Q: The starting design is a nanobody against alkylmercury lyase. How does it sit on its target?

Target: MEITIQSFDGCPNRDLLEQRLAQALNSCGGDVTIAHHSVETPEDAARVGFRGSPTVLIDGVDPFAEGHAFVGLACRVYRTADGPSGSPSVAQLRAAIKDATTGQGEGSAL

Starting nanobody: QVQLQESGGGLVQAGGSLRLSCAASGRTFSTLDMGWFRQAPGKEREFVAAISSSGGSTYDADSVKGRFAISRDNAKNTVYLQMNSLKPEDTAVYYCAAAEDPLTTFSSRLFDYWGQGTQVTVSS

Predicted complex (target, then binder):
């Protein structure tokens, strides 16, 4: 499983995502590779489809993508059970990781 | 066509620093995404760092974040890997690689051109 954390410098919620992700992975028994992607220019944000900072990709897929197509260098807001947040909740991250792990054994041909 | 040649490898004590260089021959260097991979004996090749063609986007493996920094100089057709706070587990052959298409993942299969590698050995 490959996890990418996309962010820009100065985003206050990068550390929050990293903390919640570490907690979510603590209950996961699988092998995980983590990489950090720094997106610093509007041109590169457009090229990679950056949906705001921070973004988590699991095997290249954003599990929290909504139907809108906004792309840019902006802070991202997530809907959680406890209201709006700058990062997915631990529960949301655990669910996304579990879904990616379960789907990897079925029909995932990469 | 691009040819890649790494240099700057060697023996260094733990806690030390090295700077790797990768010289590219070819007129298209400024359009390539560049990366570094490493392979220790008996292990699979692993991603280390990458940089977009413009230099406006960088990628770092979690294992090297805060210790290694990738950079590029398009005027010299060269990509660099600054390695600080080296540990014995950083011991590996380091490979420079280039991709014609913009990177979407860290898979080695997305890289079209490879150097021959330079050995880095970190003693305790």
């Amino acid at each position: 499983m490959e996890i990418t954390i996309q962010s820009f410098d100065g985003c206050p919620n990068r550390d929050l995502l990293e903390q919640r992700l570490a907690q979510a992975l603590n209950s996961c028994g699988g092998d995980v590779t983590i990489a950090h992607h720094s997106v610093e220019t509007p041109e590169d944000a457009a090229r990679v489809g950056f949906r705001g900072s921070p973004t988590v990709l699991i095997d290249g897929v954003d599990p929290f993508a909504e139907g809108h197509a906004f792309v840019g260098l902006a802070c991202r807001v997530y809907r959680t059970a406890d209201g709006p947040s700058g990062s997915p909740s631990v529960a949301q991250l655990r669910a996304a990781i579990k879904d990616a792990t379960t789907g990897q054994g079925e029909g995932s041909a990469l | 066509q691009v040819q890649l040649q790494e240099s700057g490898g060697g023996l260094v004590q733990a806690g030390g620093s090295l700077r790797l260089s990768c010289a590219a021959s070819g007129r298209t260097f400024s359009t390539l995404d560049m990366g570094w991979f490493r392979q220790a004996p008996g292990k699979e090749r692993e991603f280390v760092a990458a940089i977009s063609s413009s230099g406006g986007s960088t990628y770092d493996a979690d294992s090297v974040k805060g210790r290694f920094a990738i950079s590029r100089d398009n005027a010299k057709n060269t990509v660099y890997l600054q390695m600080n706070s080296l540990k014995p587990e950083d011991t590996a052959v380091y490979y420079c690689a280039a991709a014609e298409d913009p990177l979407t993942t860290f898979s080695s299969r997305l890289f079209d051109y490879w150097g021959q590698g330079t050995q880095v050995t970190v003693s305790s």

A: Its CDR2 and the following framework run along a target strand, pairing backbones with target Ile34, His36, Ser38 and Glu40. CDR3 rests against target Ala35 and Arg47. Numbering is sequential along each chain, not by an antibody scheme. All structures and binding changes here come from computation, not measurement.

Q: What does the first step, G56W in CDR2, do?

A: Binder Gly56 makes a backbone hydrogen bond with target Glu40. Tryptophan gives a far poorer predicted binder, with no reliable placement on the target. The close backbone approach may leave no room for a side chain.

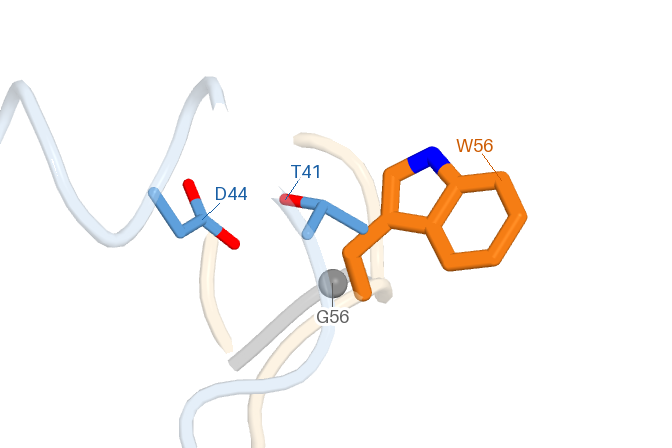
G56W overlaid on the earlier pose, with the old residue gray, the new one orange, and target Thr41 and Asp44 blue. The close-ups each come from a single predicted structure, whose polar contacts are dashed; only those that persist from model to model count as bonds in the text.

Q: And Y59N, further along CDR2?

A: Binder Tyr59 lies against target His37 and hydrogen-bonds to it. The mutation is predicted to destabilize the complex greatly, leaving its arrangement uncertain. Asparagine can hydrogen-bond too, but probably cannot replace the ring's broad contact.

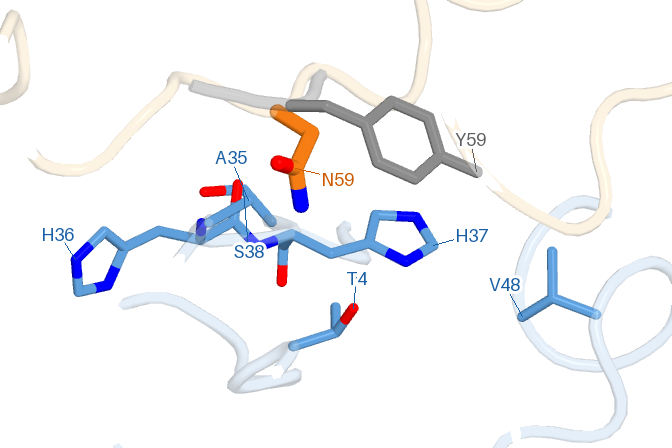
Y59N overlaid on the earlier pose, near target His36, His37 and Ser38.

Q: How does S54Y fare?

A: Ser54 in CDR2 only grazes target Asp44. The variant is a much poorer predicted binder and finds no convincing pose. So light a contact explains little, though a bulky ring might crowd the turn.

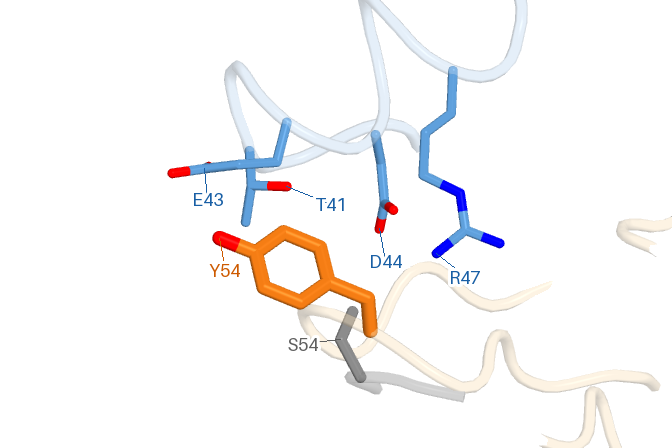
S54Y on the earlier pose, beside target Glu43, Asp44 and Arg47.

Q: What about S52G?

A: Ser52 in CDR2 hydrogen-bonds to target Asp44. Glycine is predicted to destabilize the complex, so the starting design remains the incumbent, the best so far. No clear pose emerges; losing the hydroxyl plausibly costs that bond and loosens the loop.

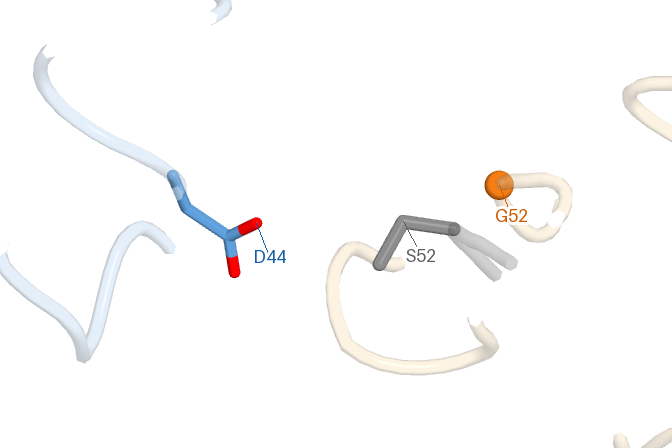
S52G beside target Asp44.

Q: What happens next door with S53K?

A: Binder Ser53 just brushes target Arg47. Lysine makes a better predicted binder, which becomes the incumbent. It lies against that arginine, so contact between the long side chains may outweigh the repulsion of their positive charges.

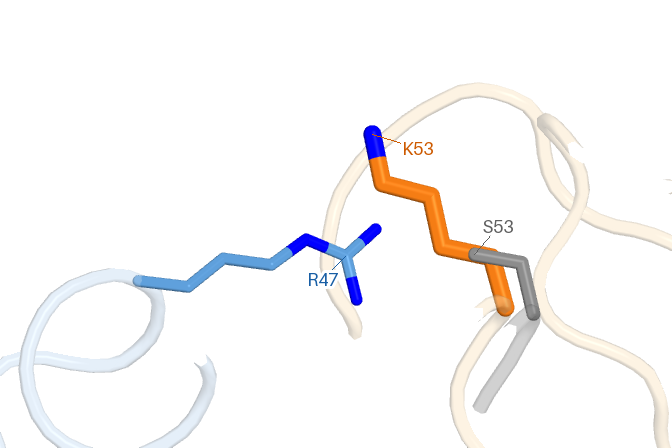
S53K beside target Arg47.

Q: With Lys53 carried forward, what does Y59L do?

A: It replaces the binder tyrosine that contacts and hydrogen-bonds to target His37. The result is a far poorer predicted binder, without a dependable pose. Hydrophobicity alone seems insufficient, perhaps because leucine offers the histidine no flat face.

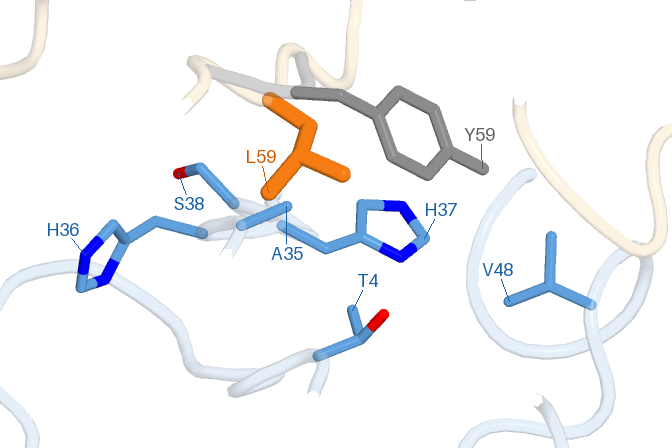
Y59L on the earlier pose, near target Ala35, His37 and Val48.

Q: And G56Y?

A: In the incumbent, the backbone of Gly56 bonds to both Glu40 and Asp44 of the target. Tyrosine is predicted to destabilize the complex severely. Its placement is unresolved, but the ring could obstruct the approach those bonds require.

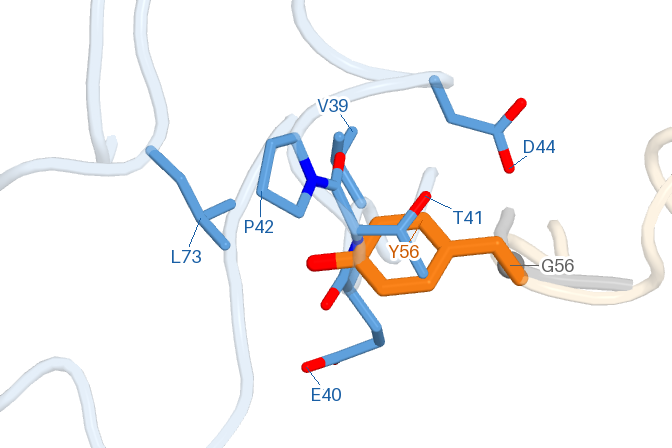
G56Y on the earlier pose, among target Glu40, Thr41 and Asp44.

Q: How does G56L compare with the incumbent?

A: The same glycine bonds to target Glu40 and Asp44 are at stake. Leucine yields a much poorer predicted binder with no settled pose, suggesting that the difficulty extends beyond aromatic rings.

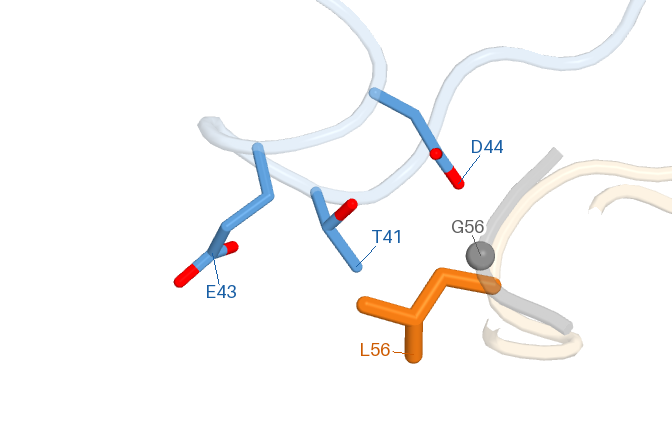
G56L on the earlier pose, near target Thr41, Glu43 and Asp44.

Q: What does T105G do in CDR3?

A: Binder Thr105 scarcely reaches target Glu2 and Gly60. This step is predicted to stabilize the complex and joins S53K in the incumbent. Gly105 has no lasting target contact, and binder Ser57 loses hydrogen bonds to target Ser38 and Asp44. The contacts therefore don't explain the gain; glycine may let CDR3 relax.

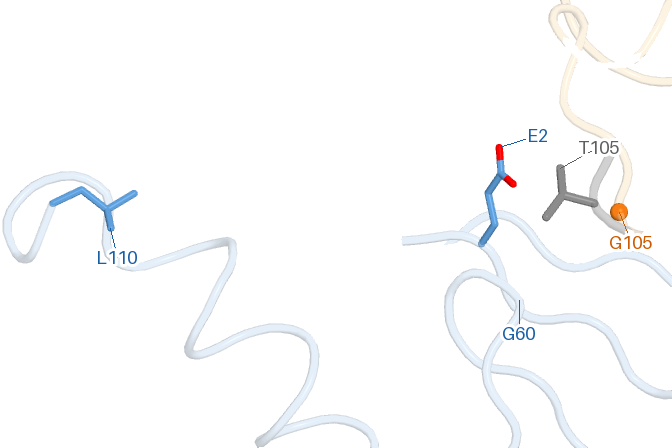
T105G with target Glu2, Gly60 and Leu110.

Q: And G56H on that background?

A: Binder Gly56 still bonds through its backbone to target Glu40 and Asp44. A far poorer predicted binder results, and its pose is doubtful. Histidine's polar ring apparently fits no more readily than a hydrophobic group.

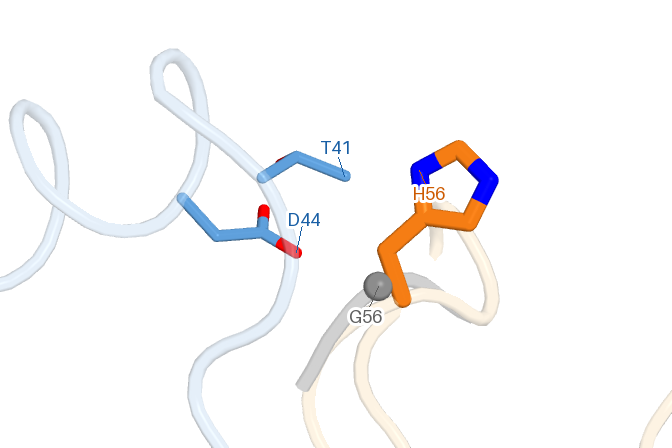
G56H beside target Thr41 and Asp44.

Q: What comes of F106Y?

A: Phe106 in CDR3 rests on target Glu2, Thr33 and Ala35. Predicted binding is essentially unchanged, so phenylalanine stays. Tyrosine adds hydrogen bonds to target Ile3 and Thr33, while binder Gly56 loses its bond to target Asp44. The new bonds may merely offset that loss and the cost of taking a hydroxyl out of water.

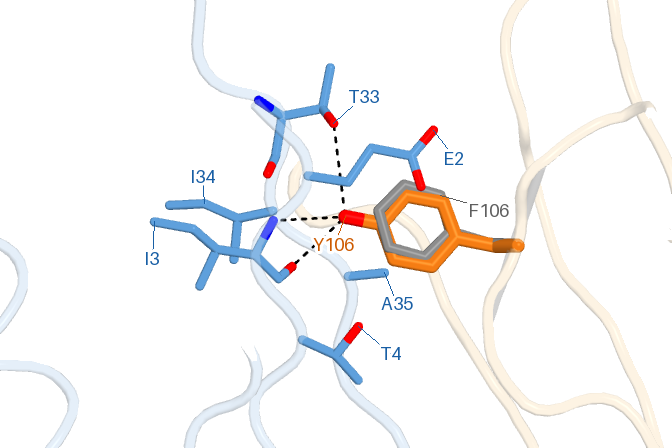
F106Y among target Glu2, Ile3, Thr33 and Ala35.

Q: What about Y59F?

A: Binder Tyr59 meets target His37 through both packing and a hydrogen bond. The variant is a better predicted binder and becomes the incumbent. Phe59 keeps the packing. Elsewhere, binder Ser57 gains contact with target Val39 and regains its bond to target Asp44, while binder Thr104 settles against target Val48. Taken with asparagine and leucine, this suggests that the aromatic ring matters and the hydroxyl is dispensable.

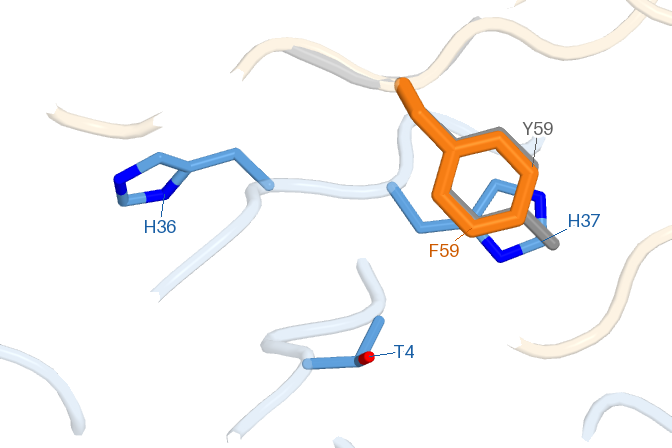
Y59F with target Thr4, His36 and His37.

Q: What does G56A do?

A: It adds a methyl group where the binder backbone bonds to target Glu40 and Asp44. That is predicted to destabilize the complex greatly. The pose shifts, Ala56 only skims the target, and bonds from binder Ser54 to target Asp44 and binder Ser57 to target His37 disappear. Probably even a methyl is too large, or the turn needs backbone angles that favor glycine.

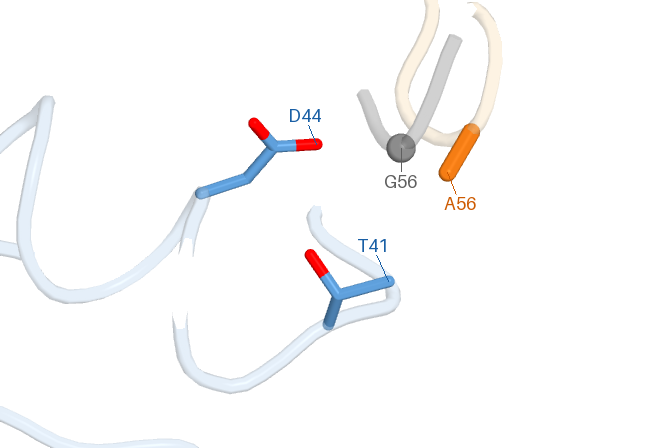
G56A beside target Thr41 and Asp44.

Q: And G56R?

A: The glycine's partners, target Glu40 and Asp44, are both acidic. Arginine makes a far poorer predicted binder with no trustworthy pose. Opposite charge seemingly cannot compensate for disturbing the backbone fit.

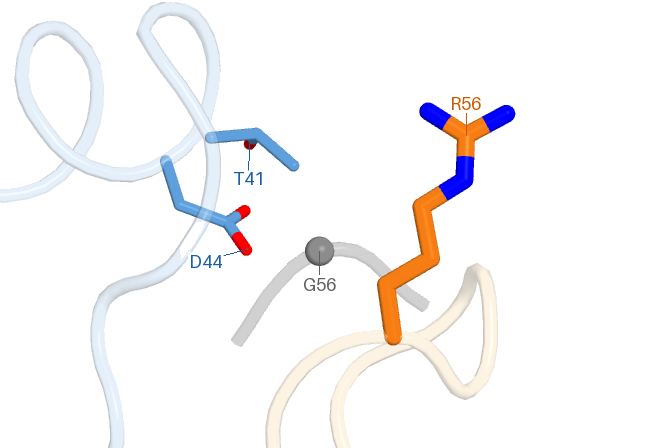
G56R beside target Thr41 and Asp44.

Q: How does P102I fare?

A: Pro102 in CDR3 presses against target Arg47. The mutation is predicted to destabilize the complex sharply. Isoleucine hardly reaches that arginine, and binder Lys53 stops packing against it, although binder Asp101 gains a salt bridge to it. Binder Phe47 also loses contact with target Ala35. Proline's rigidity may hold the loop in a shape that supports the wider interface.

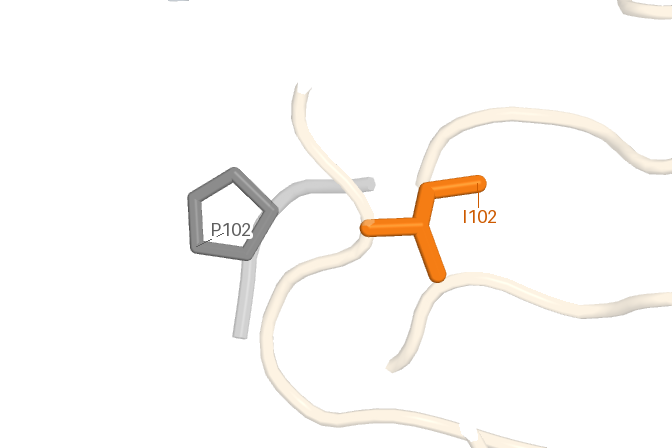
P102I, with the old binder overlaid on the new pose and no target residue near enough to draw.

Q: What about D33W in CDR1?

A: Binder Asp33 forms a salt bridge with target Arg47. With tryptophan, the design is a much poorer predicted binder and cannot be placed reliably. Lost charge pairing and added bulk could each contribute.

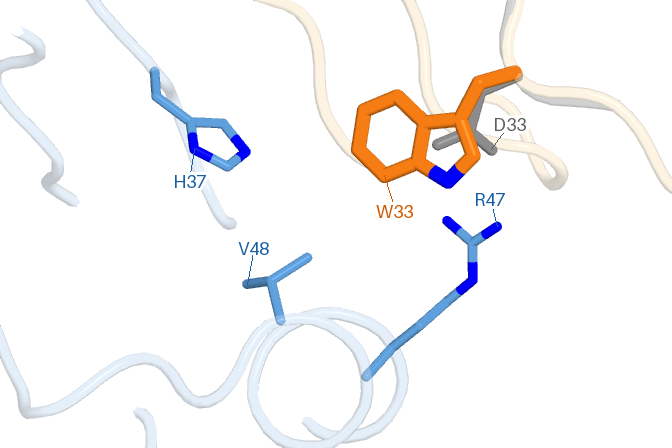
D33W on the earlier pose, near target His37, Arg47 and Val48.

Q: Which design comes out best overall?

A: The one carrying S53K, Y59F and T105G. It is a far better predicted binder than the start, with a confidently modelled interface.

Final nanobody: QVQLQESGGGLVQAGGSLRLSCAASGRTFSTLDMGWFRQAPGKEREFVAAISKSGGSTFDADSVKGRFAISRDNAKNTVYLQMNSLKPEDTAVYYCAAAEDPLTGFSSRLFDYWGQGTQVTVSS

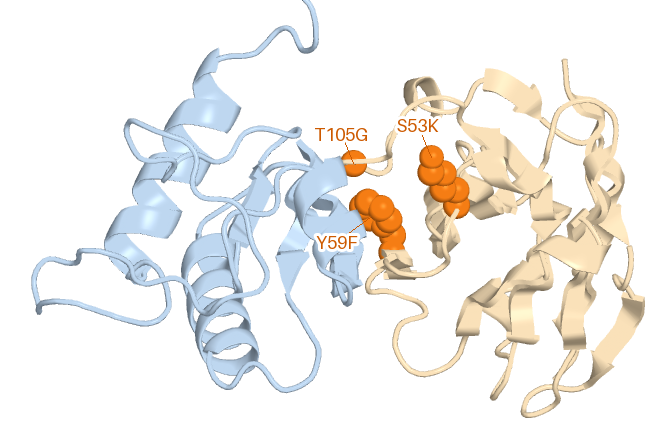
The final complex, with the target pale blue, the binder pale orange, and the mutations S53K, Y59F and T105G as orange spheres.

Q: So what does this target want from a binder?

A: The predictions favor backbone pairing from binder Gly56, Thr58, Asp60 and Asp62 to the target stretch from Ile34 to Glu40. Beside it, they favor an aromatic ring at binder position 59 against target His37, preferably phenylalanine, and small hydroxyl side chains at 52 and 54 facing target Asp44.

Around target Arg47, the preferred binder residues are acidic Asp33, long Lys53 and rigid Pro102. In CDR3, glycine is favored over threonine at 105, and either phenylalanine or tyrosine serves at 106.

The predictions argue against any side chain at binder position 56, a nonaromatic residue at 59, bulky rings at 33 or 54, and trading Pro102 for isoleucine. Preserving the close fit appears to matter more than adding hydrogen bonds or salt bridges.